Side-chain changes in an antibody Fv designed against AcaC

Target, the bacterial protein AcaC: MIIIQDYINALKKGKIFGSKCNKCGSVTIPPHPVCPDCGNFEMDLFEIKSEGEVKSFTIIYIPPEQFKEESPYIVAIVSLNDGGGSILGRLLEVDPNNPENIKIGMKVKFEPLLKNDKIVVAFRPV

Starting Fv: VH: EVKLLESGPGLVQPSQTLSLTCTVSGFSLTVFGVSWVRQPPGKGLEWIAAIQRKGKKDYNSALKSRLSINRDTSKSQVFLKMNSLQTEDTAIYFCTRLFYSGYIEYWGPGTMVTVSS VL: DIQMTQSPPSLSASLGDKVTITCQASQDISLLLAWYQQKPGKAPRQLIRYAERPSLGTPSRFSGSGSGRDFSFSISNVASEDIASYYCLQSRNLSTFGAGTKLEIK

The two are predicted to dock like this:
């Protein structure tokens, strides 16, 4: 079993790992020993593609206290390539005050940030 | 395409004030910060100042009393002033685009500033 | 403020050698260290970020390691195009370059 620290250490190196259910094909991020959809215990660890597309977004104007110096910022749901599932993360390098420049379907690449000694899942346009 | 281009006087005299302009294109100064880095001939790189995307200004502690960084976001320009020039301030001055966490990803070609009588 | 001690100040290597450059921070900078290559007459180019992550287009023979205060940068299989100066940069608090390492091929 992968422990959460191994998943976090991989994120620091720009790699995303998930687990895929051998029975129903459900993809789980971070990796989990039990399938949340069917309860199967046989989950395969695999590296998910770092590229994907924006499926939806919202702009955070009133963030949690720890992120108040960063507001406003964009949070997006990204569909990762080649069946990697969807993940929530920051969308970087786009001005949140000009949201017309954020396009559904725009291509992005995983670019995790180190923030307050914690990894923030984030994506850059490509 | 991301571009940064420095412009400045080339030759200045000691005790005068240096004024440098960085003109940027391909990105907005409200989305990315900009920094200045200098390199005296034959010597290493020295970070000198930055202005962050939200306007926060940071200065090298040893130079801070002589430095001022400003910007005009509508003209895509960043300005550096350095007072009380000395011959030791002779260097190539680069402007750079910052990523989050202050990494320098893009560099201008640099502009040479010679401080000489 | 944070000082960066980079060593050695210069290296002479033969083609195919492996070389290692180190940087030590005066205080903990986590993973907030990058490595730059500067060829003569050119602006620097980022090779490594977050101590270990290759930047786009970085050849695989370049690698970085370390965290906290002690960091290393290595070139395996040194080639003639690797003649350059190399710098580390911390970005935890303000920014500070190491003094640089000049690599020559003998």
């Amino acid at each position: 079993m992968i422990i959460i620290q191994d998943y976090i250490n991989a994120l620091k190196k720009g790699k995303i790992f998930g687990s895929k259910c051998n029975k129903c094909g459900s993809v789980t991020i971070p990796p989990h020993p039990v399938c949340p959809d069917c309860g199967n215990f046989e989950m395969d660890l695999f590296e998910i593609k770092s590229e994907g597309e924006v499926k939806s977004f919202t702009i955070i104007y009133i963030p949690p206290e720890q992120f108040k110096e960063e507001s406003p910022y964009i949070v997006a749901i990204v569909s990762l390539n080649d069946g990697g599932g969807s993940i929530l993360g920051r969308l970087l390098e786009v001005d949140p005050n000009n949201p017309e420049n954020i396009k559904i379907g725009m291509k992005v690449k995983f670019e995790p940030l180190l923030k307050n000694d914690k990894i923030v899942v984030a994506f850059r346009p490509v | 395409e991301v571009k940064l281009l420095e412009s400045g006087p080339g030759l200045v005299q000691p005790s005068q004030t240096l004024s440098l302009t960085c003109t940027v294109s391909g990105f907005s100064l409200t989305v990315f910060g900009v920094s200045w880095v200098r390199q005296p001939p034959g010597k290493g790189l020295e970070w000198i100042a930055a202005i962050q995307r939200k306007g926060k200004k940071d200065y090298n502690s040893a130079l801070k009393s002589r430095l001022s960084i400003n910007r005009d976001t509508s003209k895509s320009q960043v300005f550096l002033k350095m007072n009380s020039l000395q011959t030791e301030d002779t260097a190539i001055y680069f402007c750079t685009r910052l990523f989050y966490s202050g990494y320098i990803e893009y560099w201008g070609p640099g502009t040479m500033v010679t401080v000489s009588s | 403020d944070i000082q960066m001690t980079q060593s050695p100040p210069s290296l002479s290597a033969s083609l195919g050698d492996k070389v290692t450059i180190t940087c030590q921070a005066s205080q903990d900078i986590s993973l907030l260290l990058a490595w730059y290559q500067q060829k003569p007459g050119k602006a620097p180019r980022q090779l490594i970020r977050y101590a270990e992550r290759p930047s786009l287009g970085t050849p695989s023979r370049f690698s970085g390691s370390g965290s906290g205060r002690d960091f290393s940068f290595s070139i395996s299989n040194v080639a003639s195009e690797d003649i350059a100066s190399y710098y580390c940069l911390q970005s935890r608090n303000l920014s500070t370059f190491g003094a640089g390492t000049k690599l020559e091929i003998k």

The site centred on the target's Glu111–Lys115 stretch, flanked by Lys12, Lys13, Leu92–Asp95 and Arg124. Heavy-chain CDR-H3 lay against Leu92 and Leu113, while the light chain covered Pro112 and Leu114. All structures and binding outcomes described here were computed, not measured. Numbering is sequential along each chain, and residues without a chain label belong to the target. Each variant was compared with the baseline, the best design up to that point.

(1) Light-chain Arg53→Lys was predicted to worsen binding. In CDR-L2, the arginine had formed a salt bridge with Glu111 and rested on Pro112, whereas the lysine variant could not be placed reliably. Positive charge alone was apparently not enough here.

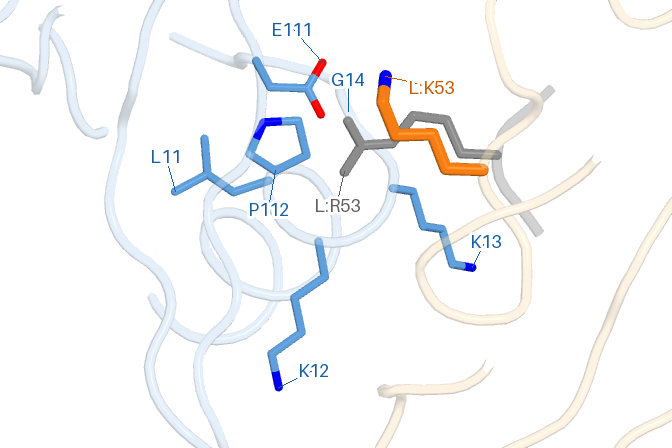
Light-chain Arg53→Lys near Glu111 and Pro112, with the old side chain gray, the new one orange and target residues blue. Only one of the repeated predictions is pictured each time, with dashes for its possible hydrogen bonds; the text follows the consensus of the predictions, so the two can differ.

(2) Relative to the baseline, light-chain Tyr50→Ala left predicted complex formation about the same. This CDR-L2 tyrosine had lain against Leu114 and hydrogen-bonded to its backbone. Alanine made no lasting contact, so those interactions seemed dispensable, and the starting design remained the baseline.

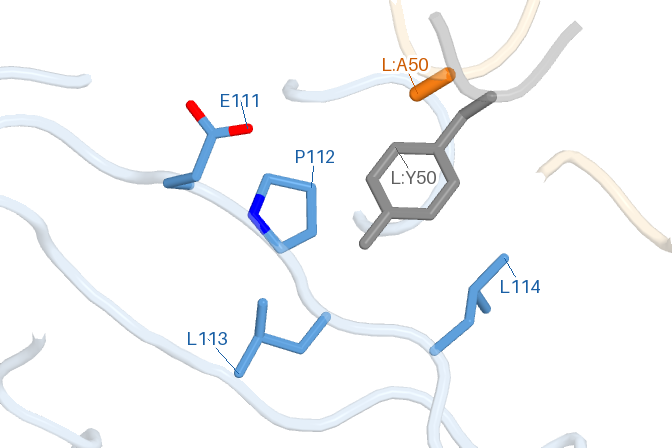
Light-chain Tyr50→Ala beside Pro112 and Leu114.

(3) Light-chain Ser30→Trp made the Fv bind better in the model and was carried forward. The CDR-L1 serine had only grazed Leu114 and Asp117. Tryptophan packed against both and reached Lys118 and Ile119, its broad ring probably burying surface that serine left exposed. Elsewhere, heavy-chain Tyr100 gained a hydrogen bond to the Glu93 backbone and heavy-chain Tyr103 one to Glu111, although heavy-chain Phe99 lost Leu113.

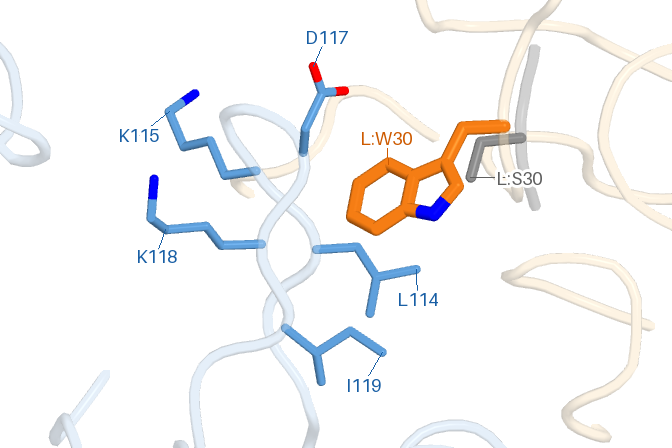
Light-chain Ser30→Trp with Leu114, Asp117, Lys118 and Ile119.

(4) Heavy-chain Phe32→Trp was computed to be strongly affinity-reducing. Both rings packed against Glu93 from CDR-H1, and heavy-chain Ser101 even gained a hydrogen bond to the Leu114 backbone. The contacts did not explain the loss, though the larger ring may have fitted poorly.

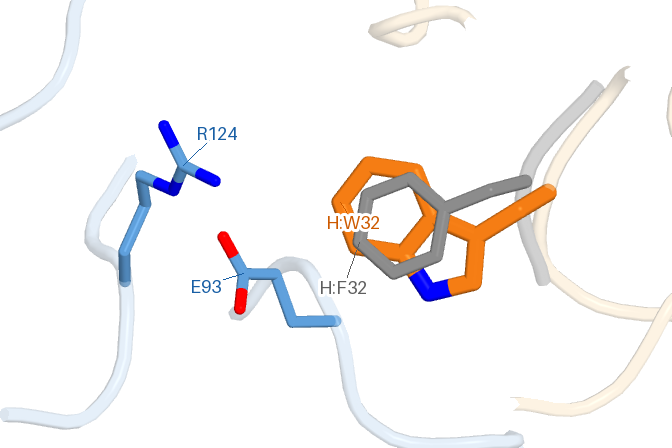
Heavy-chain Phe32→Trp near Glu93 and Arg124.

(5) Light-chain Arg53→Thr was expected to worsen binding greatly. No dependable complex emerged once the arginine that met Glu111 and Pro112 was gone. A short, branched side chain probably could not reach this surface.

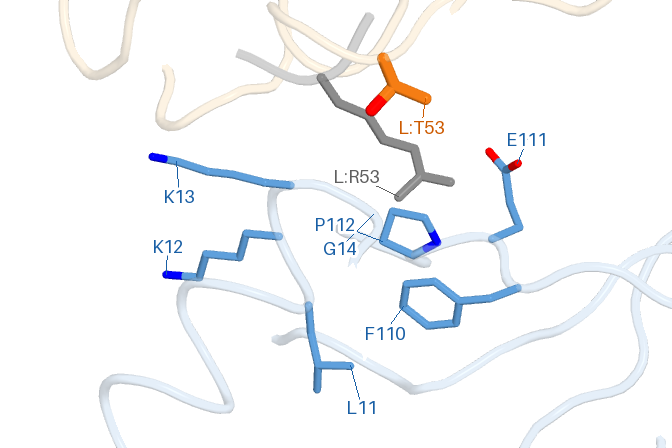
Light-chain Arg53→Thr near Lys13, Glu111 and Pro112.

(6) Against the baseline, heavy-chain Tyr100→Thr disfavored the modelled complex. This CDR-H3 tyrosine had packed on Leu92 and Leu113, bonded to the Glu93 backbone and used its own backbone to bond to Lys115. Threonine kept only the Leu113 contact, apparently offering nothing in place of the others.

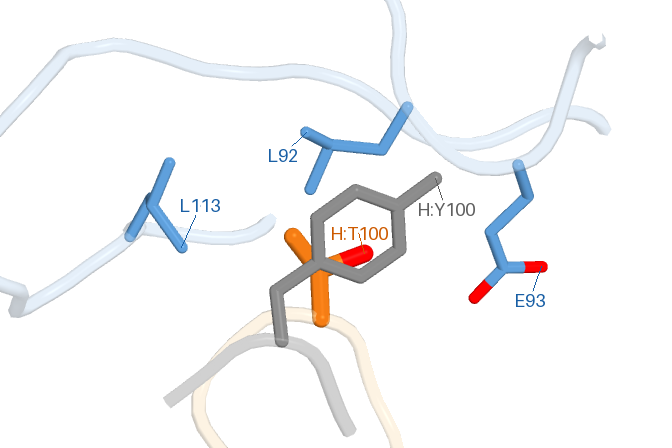
Heavy-chain Tyr100→Thr with Leu92, Glu93 and Leu113.

(7) Heavy-chain Arg53→Asn together with light-chain Tyr50→Val made the Fv bind far worse in the prediction. The CDR-H2 arginine had only brushed Glu70, while the tyrosine had packed on Pro112 and Leu114 and bonded to both backbones. The variant had no trustworthy placement, and neither change could be blamed individually.

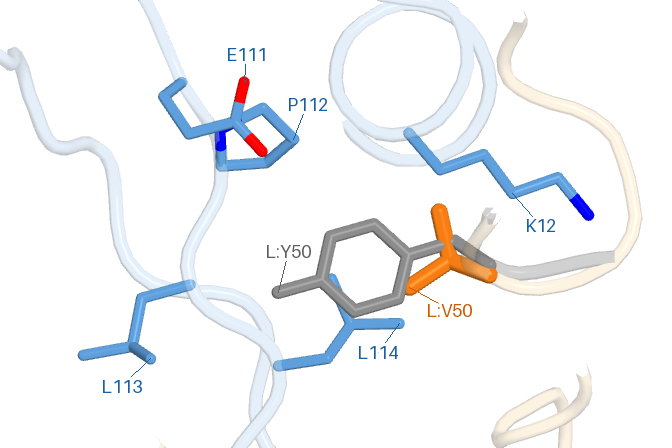
Light-chain Tyr50→Val near Pro112 and Leu114, with the variant laid onto the earlier design's pose.

(8) Light-chain Glu52→Phe was predicted to be affinity-reducing. In this baseline the CDR-L2 glutamate lay only marginally against Lys13, whereas phenylalanine covered Lys12, Lys13 and Gly14. However, heavy-chain Tyr103 lost its bond to Glu111 and light-chain Leu32 lost Leu114. Those losses, or removing an acid beside two lysines, may have outweighed the added packing.

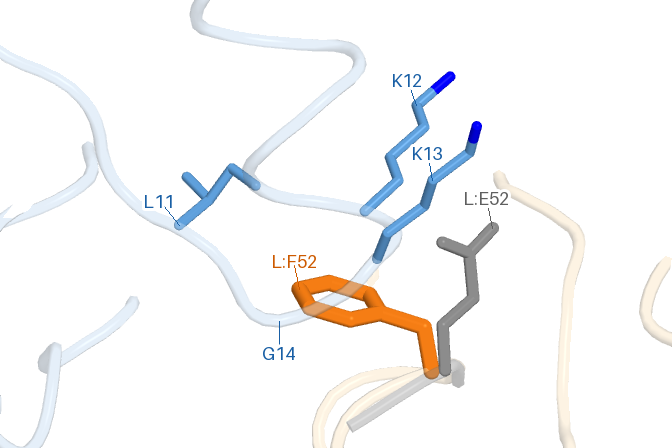
Light-chain Glu52→Phe against Lys12, Lys13 and Gly14.

(9) Heavy-chain Glu105→Val sharply worsened computed binding. The CDR-H3 glutamate had formed a salt bridge with Arg124, despite lying near the like-charged Glu93. With valine, which cannot pair with arginine, the binding mode became uncertain, suggesting that the bridge helped anchor the Fv.

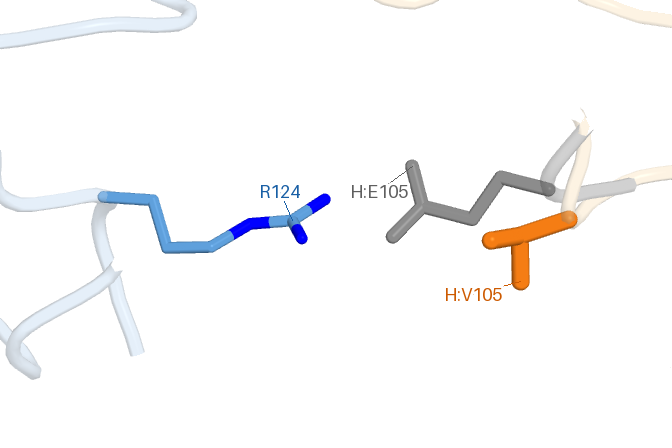
Heavy-chain Glu105→Val near Arg124, with the variant laid onto the earlier design's pose.

(10) Compared with the baseline, heavy-chain Ser101→Thr disfavored predicted complex formation. The CDR-H3 serine had scarcely met Leu113 and Leu114, and threonine packed on Leu114. Its extra methyl group may have displaced neighbours: heavy-chain Tyr100 lost its bond to Lys115, light-chain Tyr50 lost its bond to Leu114, and light-chain Trp30 traded Lys118 for Lys12.

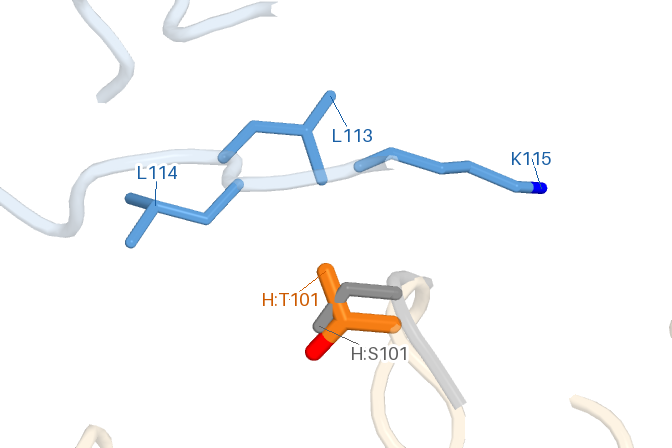
Heavy-chain Ser101→Thr with Leu113, Leu114 and Lys115.

(11) Heavy-chain Val31→Ile together with light-chain Arg53→Met gave an Fv expected to bind better, and both entered the baseline. Isoleucine in CDR-H1 kept valine's contacts with Glu93 and Asp95. Methionine gave up the Glu111 salt bridge but retained Pro112 and added Lys13 and Gly14. A long, uncharged side chain might suit this lysine-flanked surface better than lysine or threonine had, but neither change was tested alone.

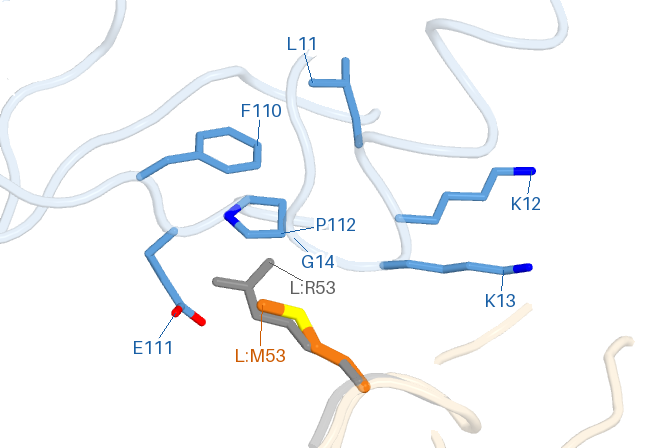
Light-chain Arg53→Met with Lys13, Gly14, Glu111 and Pro112.

(12) Heavy-chain Gly102→Tyr was modelled as strongly affinity-reducing. Neither residue made lasting contact with the target, but nearby heavy-chain Tyr100 lost its hydrogen bonds to Glu93 and Lys115 while gaining contact with Leu113. CDR-H3 may have needed glycine's small size or backbone freedom to hold its shape.

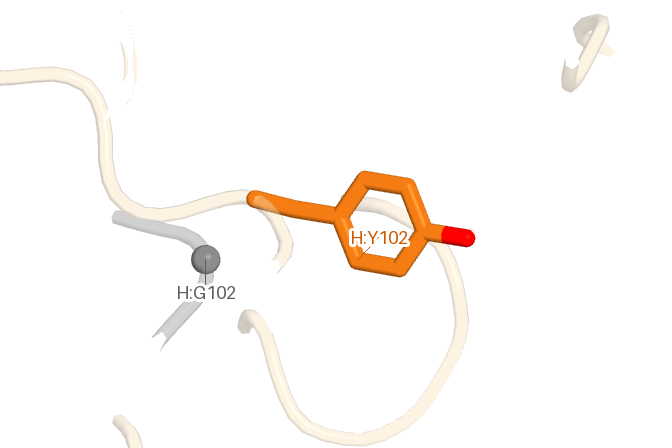
Heavy-chain Gly102→Tyr, with no target residue close enough to be drawn.

(13) Heavy-chain Tyr100→Glu improved predicted binding and was retained. Tyrosine's packing on Leu92 and its hydrogen bonds to Glu93 and Lys115 gave way to packing on Leu113 and a salt bridge with Lys115. Threonine had also touched Leu113, so the charge pair was the likelier source of the gain.

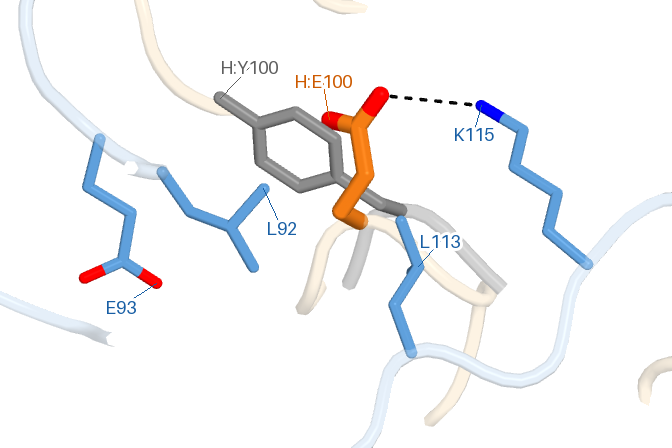
Heavy-chain Tyr100→Glu with Leu92, Glu93, Leu113 and Lys115.

(14) Relative to this newer baseline, heavy-chain Phe32→Trp disfavored the computed complex. Packing on Glu93 persisted, but heavy-chain Glu100 now lay near the like-charged Glu70. Repulsion might have contributed, although it could not account for the loss in variant 4, making ring size the more consistent explanation.

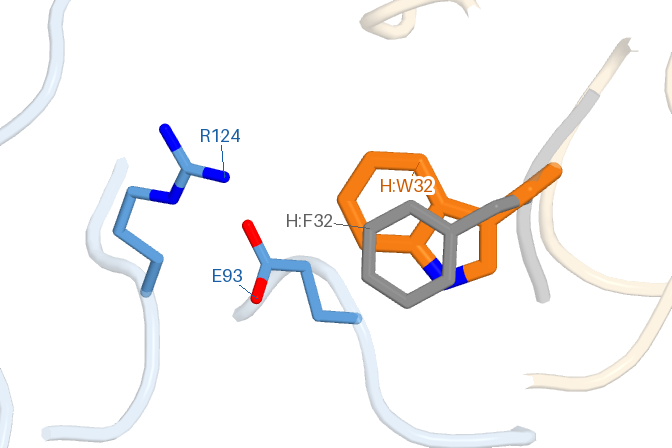
Heavy-chain Phe32→Trp beside Glu93 and Arg124.

(15) Heavy-chain Phe32→Leu left the Fv binding about as well in the model, and the baseline was unchanged. Leucine also packed on Glu93, so an aromatic ring seemed unnecessary. Heavy-chain Glu100 again approached Glu70, perhaps offset by new hydrogen bonds from its backbone to Lys115 and from heavy-chain Arg53 to the Glu70 backbone.

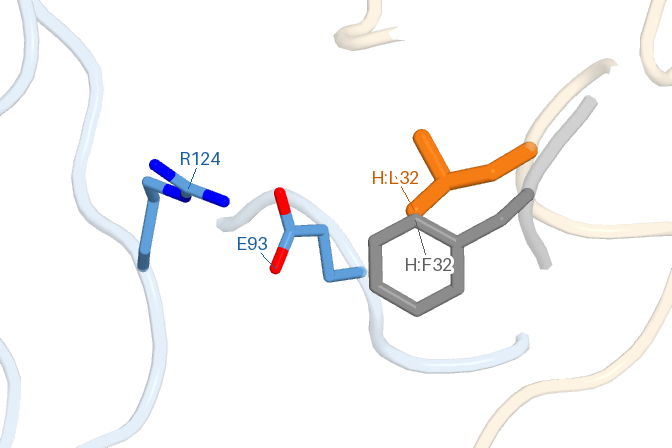
Heavy-chain Phe32→Leu near Glu93 and Arg124.

(16) Heavy-chain Ile31→Arg was predicted to be affinity-reducing. Isoleucine had packed against Glu93 and Asp95, whereas arginine touched only Asp95 and formed no salt bridge with either acid. Close packing apparently mattered more here than opposite charge.

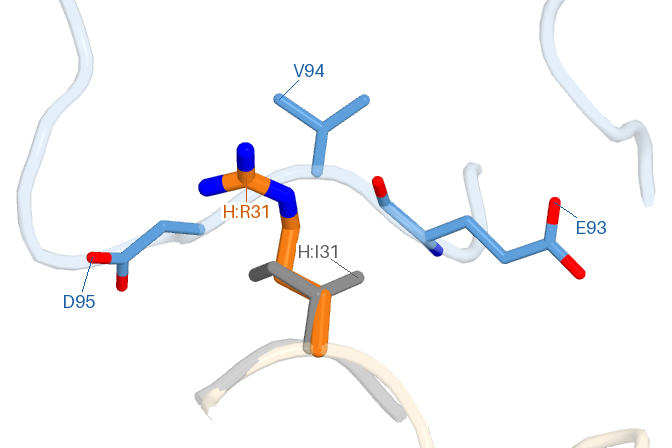
Heavy-chain Ile31→Arg with Glu93, Val94 and Asp95.

Variant 13 was the best design overall, with a confidently modelled interface and far better predicted binding than the start. It carried light-chain Ser30→Trp and Arg53→Met, and heavy-chain Val31→Ile and Tyr100→Glu.

Final Fv: VH: EVKLLESGPGLVQPSQTLSLTCTVSGFSLTIFGVSWVRQPPGKGLEWIAAIQRKGKKDYNSALKSRLSINRDTSKSQVFLKMNSLQTEDTAIYFCTRLFESGYIEYWGPGTMVTVSS VL: DIQMTQSPPSLSASLGDKVTITCQASQDIWLLLAWYQQKPGKAPRQLIRYAEMPSLGTPSRFSGSGSGRDFSFSISNVASEDIASYYCLQSRNLSTFGAGTKLEIK

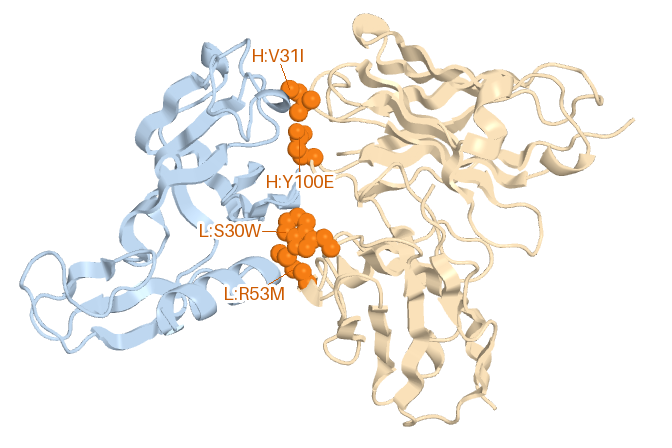
The whole final complex, with the target pale blue, the Fv pale orange and side chains that differ from the start as orange spheres.

Overall, the predictions favored a large aromatic at light-chain 30, over Leu114 and Asp117–Ile119, and glutamates at heavy-chain 100 and 105, paired with Lys115 and Arg124. They also favored methionine at light-chain 53 and isoleucine at heavy-chain 31, though only as a tested pair. Heavy-chain 32 accepted phenylalanine or leucine against Glu93, and light-chain 50 tolerated alanine in the starting design. Heavy-chain Phe99 on Leu92 and the salt bridges of light-chain Arg49 with Glu111 and light-chain Arg92 with Asp117 also supported the modelled interface, but were never varied.

The predictions argued against added bulk at heavy-chain 32, 101 and 102, threonine at heavy-chain 100, arginine at heavy-chain 31, and lysine or threonine at light-chain 53. They likewise disfavored hydrophobic replacements for the acids at heavy-chain 105 and light-chain 52, which faced Arg124 and Lys13.